The binder covers a patch of 6-phosphogluconolactonase, from a Hydrogenedentes bacterium, where the target's first strand lies near helices from the far end of its chain. The patch offers backbone for strand pairing, nonpolar side chains and several polar or charged groups.

Target sequence: MRAIVDSSPARRLAKDLVEFLNCVPDAHIAVSGGSTPRALFRILAAEYRGAVRWDRVTIWQVDERCVPPDDPQSNWRMLAEELLSQIPDLKSNRMEAERDGAADDYESLIRRHVREAAQRASQTTRNAGGAEQIEVRPMLSIPQLDLILLGMGADGHTASLFPGTAALEERERLVVRNAVPQLNTTRVTMTFPLINAARERWFLASGADKANAFKCVQTGELPSAKVCDPVWYVDSAVVGA

Starting binder, a 79-residue minibinder: QAFSGLEMRDNVIDFTGVSPEMAIEFFDEAAELRRQLRAAFAADDDDDDDDDDDEEFDAEFLELLREVIERFAARLAQQ

Modelled complex:
């Protein structure tokens, strides 16, 4: 993994995100909720409206609370207020987590709109001649998002993939409903198979309360450590607290 | 991979090939370094803690952290 250390991690991420989106002609990106992404959304809306062809970008949600979209706890409400209302060309797909079947419906929607990983070195060799054989057969055909923007809790959770919860063991489903007993709630969340199939995985974390979890990521014991080859956008307090 | 771990370029720290034990030792040194630097900044009189001071603190912290990274890289190369 790599860590980018900046006094304003959200501002540094915003700059890099704009550069990334300008290199991807039909970008599908997923975003998390919470106070840290709010700062990122405000920077994008205030400073980068004209810097990206936003009509070529589709926003997905990494996770959502099982509440109506106008609830104060809704990730969608924050996303809509801070970003989508300010950039009307931006396309988005709400995770309707308050509805039965939301996880299966959202997975189906992703599979319909997001290209699967290109098979590299599909069968290129005929066996009837002793020619070389290269077979790459993915066990799962998984849609590949271009970028997933993740947060991390002080407990090392990411998305709604909390320590000790059943969704940590999901190996097949791309989106699941996850019971979170420690918060007495249920969430709908993208899973590690979908997260790890993406082209890029970027964490945004700030403040000293994240430093212990960030250190533990190096030991592989927290949920965020299961995210493959991430880039972290952090302040010095995360590295040195 | 041409060398044995910790590297910093353009405020990017690369942890490729660093063992968990080495990473823990590195973060413990980084935390101590940051505490010492914060104490040194607090010794300056009448300083307020607005945005410009945070950038200056972070720049000095990263410069000192580069020296820590070099020591750890030298230890890894000493095999």
């Amino acid at each position: 993994m790599r860590a980018i250390v900046d006094s304003s991690p959200a501002r540094r991420l915003a700059k890099d995100l704009v550069e990334f989106l300008n290199c991807v002609p039909d970008a599908h990106i997923a975003v998390s909720g919470g106070s840290t992404p709010r700062a990122l959304f405000r920077i994008l809306a205030a400073e980068y409206r004209g810097a990206v062809r936003w009509d070529r970008v589709t926003i997905w949600q990494v996770d959502e609370r099982c509440v109506p979209p106008d609830d104060p706890q809704s990730n969608w409400r924050m996303l809509a207020e801070e970003l989508l209302s300010q950039i009307p060309d931006l396309k988005s797909n709400r995770m309707e987590a308050e509805r039965d079947g939301a996880a299966d419906d959202y997975e189906s929607l992703i599979r319909r709109h997001v290209r699967e990983a290109a098979q590299r070195a599909s069968q290129t060799t005929r066996n009837a001649g002793g020619a070389e054989q290269i077979e790459v057969r993915p066990m799962l055909s998984i849609p590949q998002l271009d970028l997933i923007l993740l947060g991390m809790g002080a407990d090392g959770h990411t998305a709604s993939l909390f320590p000790g919860t059943a969704a940590l063991e999901e190996r097949e489903r791309l989106v699941v409903r996850n019971a979170v007993p420690q918060l007495n709630t249920t969430r709908v969340t993208m899973t590690f198979p979908l997260i790890n199939a993406a082209r890029e995985r970027w964490f945004l974390a700030s403040g000293a309360d994240k430093a212990n979890a960030f250190k533990c990521v190096q030991t592989g014991e927290l949920p965020s450590a299961k995210v493959c080859d991430p880039v972290w956008y952090v302040d010095s307090a995360v590295v040195g607290a | 991979q041409a060398f044995s771990g910790l590297e910093m370029r353009d405020n990017v720290i690369d942890f490729t090939g660093v063992s968990p034990e080495m990473a823990i030792e590195f973060f413990d040194e980084a935390a101590e370094l940051r505490r010492q630097l914060r104490a040194a900044f607090a010794a300056d009189d009448d300083d307020d803690d607005d945005d410009d001071d945070d950038e200056e603190f972070d720049a000095e912290f990263l410069e000192l952290l580069r020296e820590v990274i070099e020591r750890f890289a030298a230890r890894l190369a000493q095999q």

All structures here are predictions, and every verdict on binding is computed from them rather than measured.

At the start, binder N11, I13 and F15, in and around its second strand, form backbone hydrogen bonds with target V5, A3 and M1. The binder's first helix lies against target F214, K215, Q218, T219 and the end of the chain, while its second helix reaches target V5, S7 and S236. Each candidate is made from the parent, the best design so far, and compared with it. Substitutions are always in the binder.

What does L62S, in the second helix, do?

Result: Predicted affinity falls. Binder L62 rests against target V5, whereas serine keeps no lasting contact. The small polar side chain probably leaves this nonpolar spot uncovered. The starting design remains the parent.

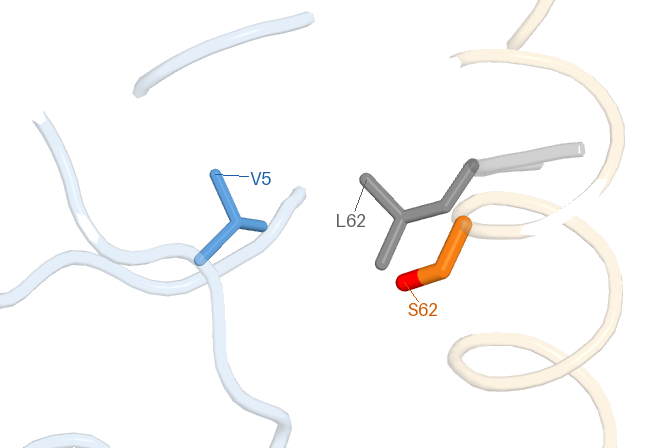
L62S beside target V5, with the old side chain in gray, the new one in orange and the target's residues in blue. Here and below, any dashes link polar atoms that lie close in one sampled model; the text follows the consensus of the predictions, so the two can differ.

How does the combination T16I/L62V/L65K fare?

Result: It scores far below the parent and is dropped. In the parent, binder L62 sits on target V5, while T16 and L65 only graze target M1 and V239. The candidate cannot be placed reliably on the target, so its contacts are unknown. Shortening one leucine and putting a charge in place of another could spoil a nonpolar face, but the three effects cannot be separated.

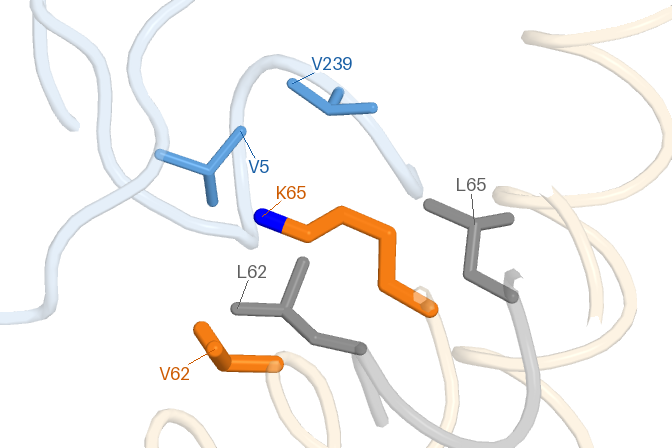
L62V and L65K, shown with target V5 and V239.

What happens with A23R, in the first helix?

Result: Predicted affinity rises. The alanine just brushes target Q218, and the longer arginine lightly touches both Q218 and M1. Elsewhere, binder D10 gains a backbone hydrogen bond to target R12, while binder P20 and F27 lose their packing on target T219 and K215. The arginine's own contacts are too light to explain the gain, which may reflect a small shift in how the binder sits. A23R is carried forward.

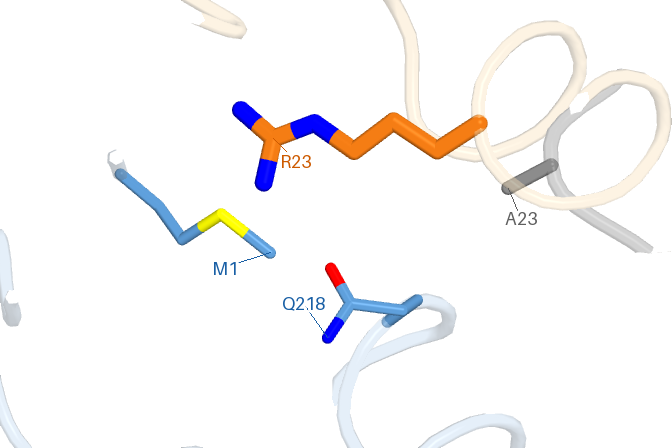
A23R, shown with target M1 and Q218.

What is the effect of A30F, further along that helix?

Result: Predicted affinity is lower. Binder A30 skims target V239 and G240. Phenylalanine packs against V239, but binder D58 loses its hydrogen bond to target S236. The ring may be too bulky for this spot and nudge the neighbouring contacts, so the parent keeps its alanine.

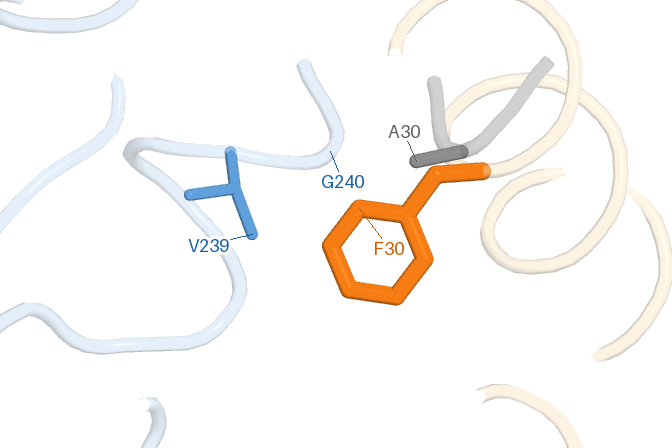
A30F next to target V239 and G240.

How does R34Y, also in the first helix, compare?

Result: This candidate scores above the parent. Binder R34 hydrogen-bonds to target S236 and lies against S236, A237 and G240. Tyrosine gives up the hydrogen bond, but keeps that packing and extends it to target A241. A flat ring plausibly suits this run of small residues, which leave the helix backbone accessible. Binder R23 also gains a hydrogen bond to the backbone of target Q218. The parent now carries A23R/R34Y.

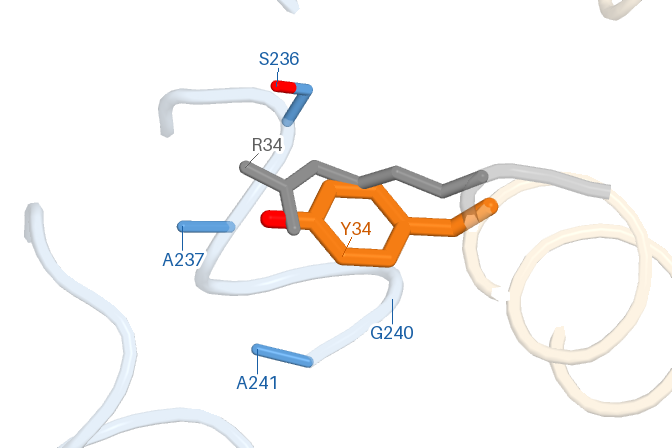
R34Y with target S236, A237, G240 and A241.

What comes of R23Q/D28S/A31R, all in the first helix?

Result: Predicted affinity is about the same. Like R23, binder Q23 packs against target M1 and hydrogen-bonds to Q218, though it lacks the bond to that residue's backbone. Binder S28 loses the salt bridge that D28 makes with target K215. Binder R31 keeps the alanine's contact with target G240 and adds packing on K215, at the price of bringing two positive charges together. Gains and losses may cancel, or each may be small. The parent is unchanged.

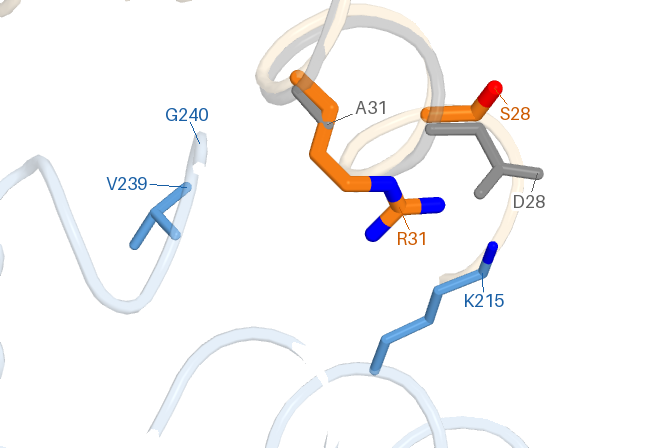
A31R and D28S near target K215, V239 and G240.

What does D58N do in the second helix?

Result: The candidate scores level with the parent. Asparagine, similar in shape to aspartate but uncharged, still lies against target S7 and loses the hydrogen bond to target S236. That bond and the negative charge appear to contribute little. The substitution is not kept.

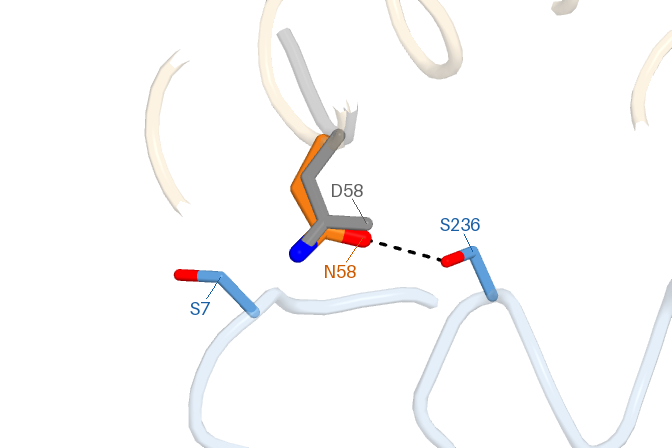
D58N with target S7 and S236.

How does D14Y, in the second strand, turn out?

Result: Predicted affinity falls, and the parent stays. Both aspartate and tyrosine pack against target R2, but only aspartate complements its positive charge. Binder F61 gains contact with target V239, while two hydrogen bonds go: the backbone bond between binder D10 and target R12, and the bond from binder R23 to the backbone of target Q218. Either the lost charge or a shift caused by the larger ring could be responsible.

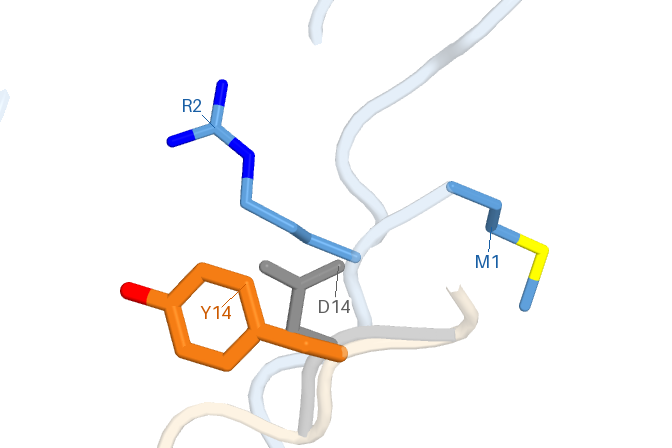
D14Y beside target M1 and R2.

What follows from F15G/I24V/Y34F?

Result: Predicted affinity is far lower, and no dependable bound arrangement emerges. In the parent, binder F15 packs against target M1 and pairs with its backbone, I24 meets target T219, and Y34 covers target S236, A237, G240 and A241. Glycine removes a whole ring and makes the backbone more flexible, so F15G is a plausible cause. However, the shorter valine and the missing tyrosine hydroxyl come with it, and none is tested alone. The candidate is discarded.

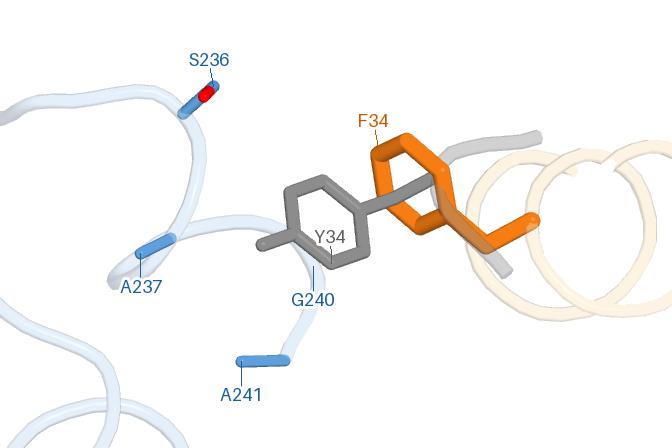
Y34F with target S236, A237, G240 and A241, the candidate laid onto the parent's pose.

What about A2P, in a loop at the binder's N terminus?

Result: Predicted affinity holds steady. Neither alanine nor proline makes a persistent contact with the target, and restricting the backbone here seems to matter little. The parent is retained.

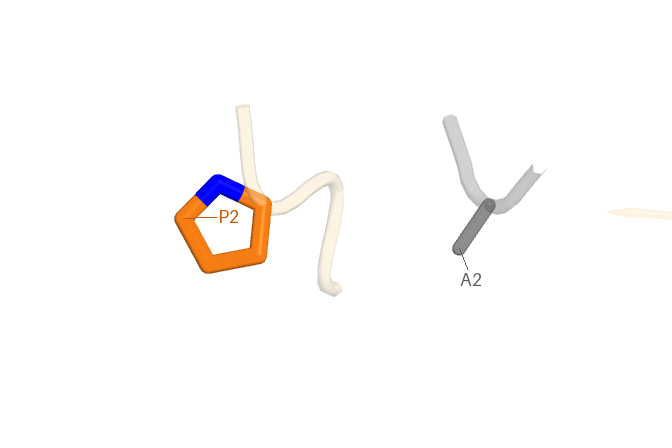
A2P, with the parent laid onto the new pose and no target residue near enough to draw.

How does D54Q, in the second helix, fare?

Result: It scores about the same as the parent and is not adopted. Binder D54 has no regular partner on the target, and glutamine only grazes target S236. The salt bridge between binder D28 and target K215 disappears without evident cost, which suggests that this pair is dispensable.

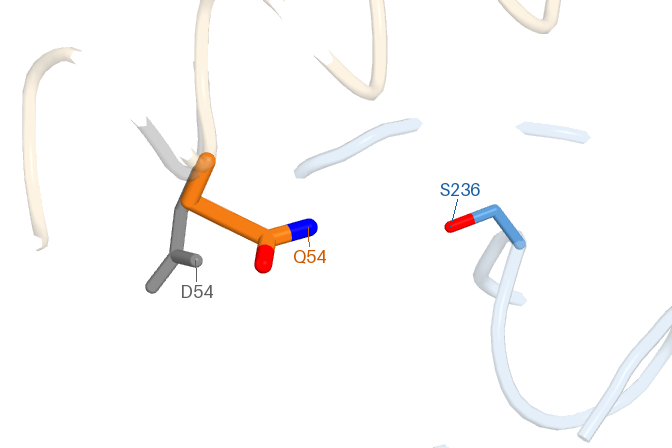
D54Q near target S236.

What does F3D/M22V/I69V do, with one substitution in the opening loop and one in each helix?

Result: Predicted affinity rises. None of the three positions is in sustained contact with the target before or after, so the contacts do not explain the gain. An effect on the binder's own fold or charge is possible, and no one substitution can be credited. All three join A23R/R34Y in the parent.

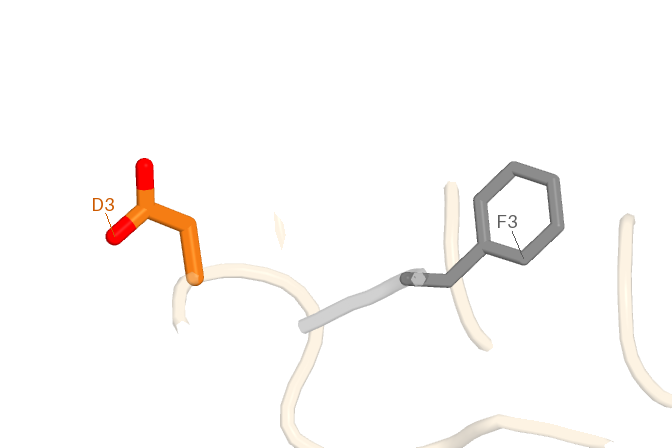
F3D, with the previous parent laid onto the new pose and no target residue close enough to draw.

What is the outcome of Q36E/D51E/D58N?

Result: Predicted affinity is essentially unchanged. Binder positions 36 and 51 stay out of steady contact with the target. This time binder N58 keeps both the packing on target S7 and the hydrogen bond to S236, so the amide can stand in for the acid. The salt bridge from binder D28 to target K215 is again lost with no apparent penalty. The parent stays.

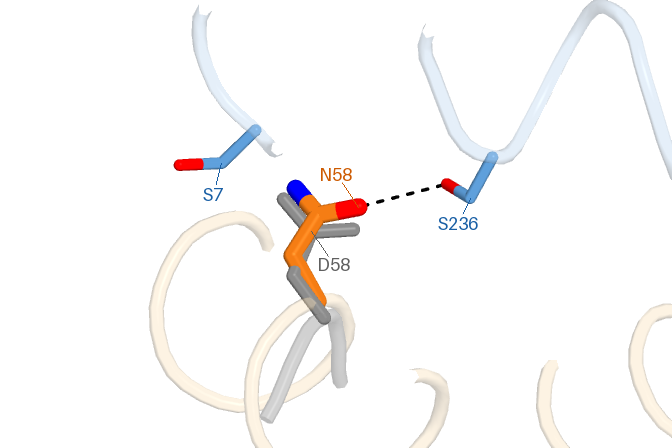
D58N from this combination, with target S7 and S236.

How does A2P/A40E/D58N compare?

Result: It scores on a par with the parent, which is kept. Binder positions 2 and 40 have no lasting target contact in either form, and N58 preserves the aspartate's contacts with target S7 and S236. This agrees with the neutral results for A2P and D58N alone.

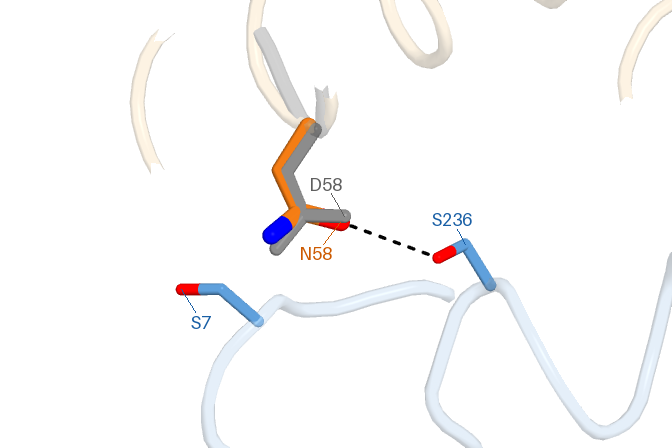
D58N, shown with target S7 and S236.

What happens with I13V/D14I/I24N, spanning the second strand and first helix?

Result: Predicted affinity is lower. Binder V13 keeps the backbone pairing with target A3, and I14 still lies against target R2, though without a complementary charge. Binder N24 holds on to target T219 but loses the isoleucine's contact with Q218.

Elsewhere, binder N11 gains hydrogen bonds to target D6 and the backbone of V5. Against that, binder D10 loses its backbone bond to target R12, R23 loses a bond to target Q218, and F27 leaves target M1. The new bonds apparently do not make up for the losses, though no single substitution can be blamed. The candidate is set aside.

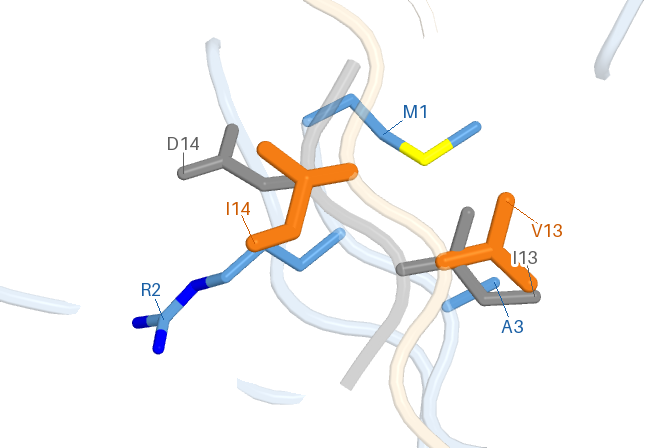
I13V and D14I alongside target M1, R2 and A3.

What is the effect of F15M/R23F/F27W?

Result: The candidate scores far below the parent. Binder M15 keeps the backbone bond with target M1 but loses the ring's packing against it. Binder F23 touches target M1 and Q218, yet its side chain cannot make the arginine's hydrogen bonds. Binder W27 stays on target F214 and V239 and reaches A3, but leaves M1 and Q218, while binder F61 gains contact with V239. Together, the substitutions seem to disrupt the cluster around target M1 and Q218. None is carried forward.

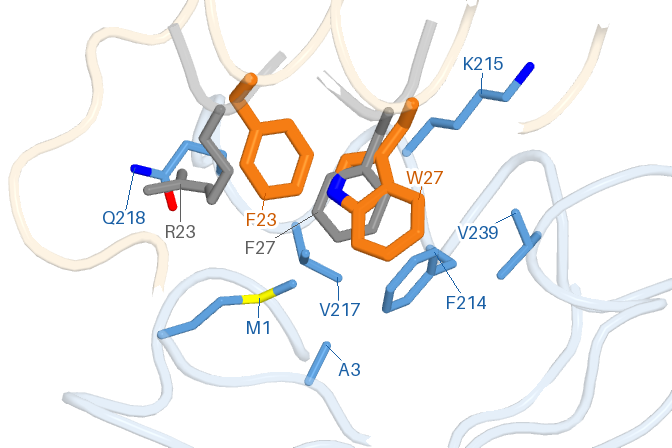
F27W and R23F among target M1, A3, F214, K215, V217, Q218 and V239.

How does D14A/R23Y/L65Q fare?

Result: Predicted affinity falls sharply. Where binder D14 packs against target R2, alanine only brushes R2 and M1. Binder Y23 lies against target Q218 without the arginine's hydrogen bonds or its contact with M1, and I24 loses Q218 too. Binder L65 rests on target V5 in this parent, whereas the polar glutamine merely skims V239. Several parts of the interface lose contacts at once, so the individual costs are unknown. The parent stands.

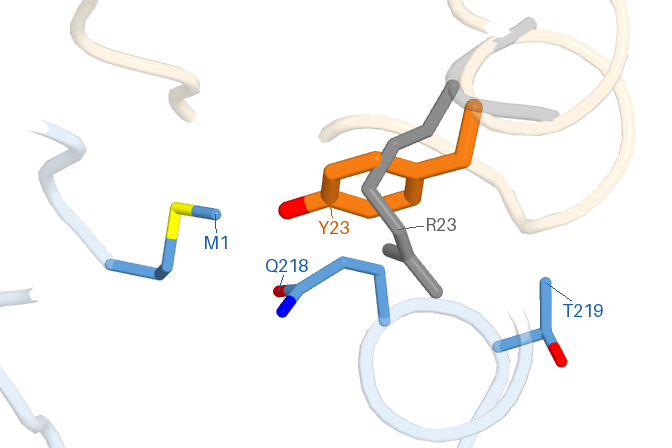
R23Y with target M1, Q218 and T219, the parent laid onto the new pose.

The best design overall is A23R/R34Y/F3D/M22V/I69V. Its predicted affinity is far higher than that of the starting binder, and its interface is modelled with confidence.

Final sequence: QADSGLEMRDNVIDFTGVSPEVRIEFFDEAAELYRQLRAAFAADDDDDDDDDDDEEFDAEFLELLREVVERFAARLAQQ

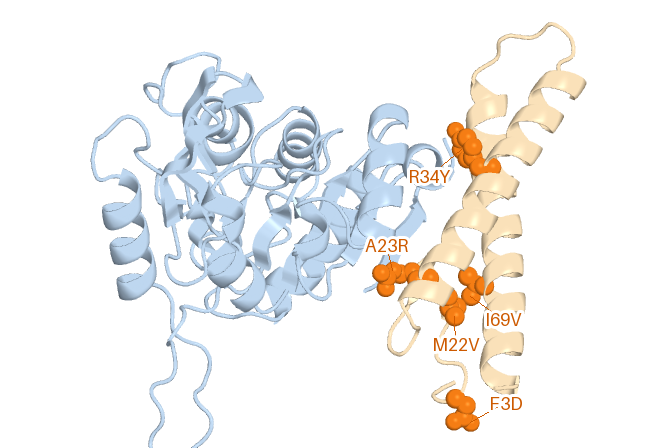
The final complex, with the target in pale blue, the binder in pale orange and the side chains that differ from the start as orange spheres.

Against this target, the predictions favor a binder that pairs backbone with the first strand, through binder I13 and F15 to target A3 and M1, and surrounds that pairing with well-fitted side chains. Binder V12 packs against target R2 and I4, and D10 forms a salt bridge with target R12. Aspartate is preferred at binder position 14, beside target R2: every candidate that replaces it scores lower, although only tyrosine is tested alone.

In the first helix, the predictions favor a long polar side chain at position 23 that can hydrogen-bond to target Q218, and tyrosine at 34 over target S236, A237, G240 and A241. Binder F27, against target M1, F214, Q218 and V239, and I24, against Q218 and T219, are worth keeping along with F15, though the evidence comes only from combined substitutions. In the second helix, leucines at 62 and 65 cover target V5, with the clearer evidence for L62. Position 58 accepts aspartate or asparagine, and the salt bridge to target K215 appears optional.

The predictions argue against a small polar residue at binder position 62 and a bulky ring at 14 or 30. More tentatively, because these changes come only in combinations, they discourage aromatic residues at 23, polar or charged residues at 65, and replacing the phenylalanines that meet target M1.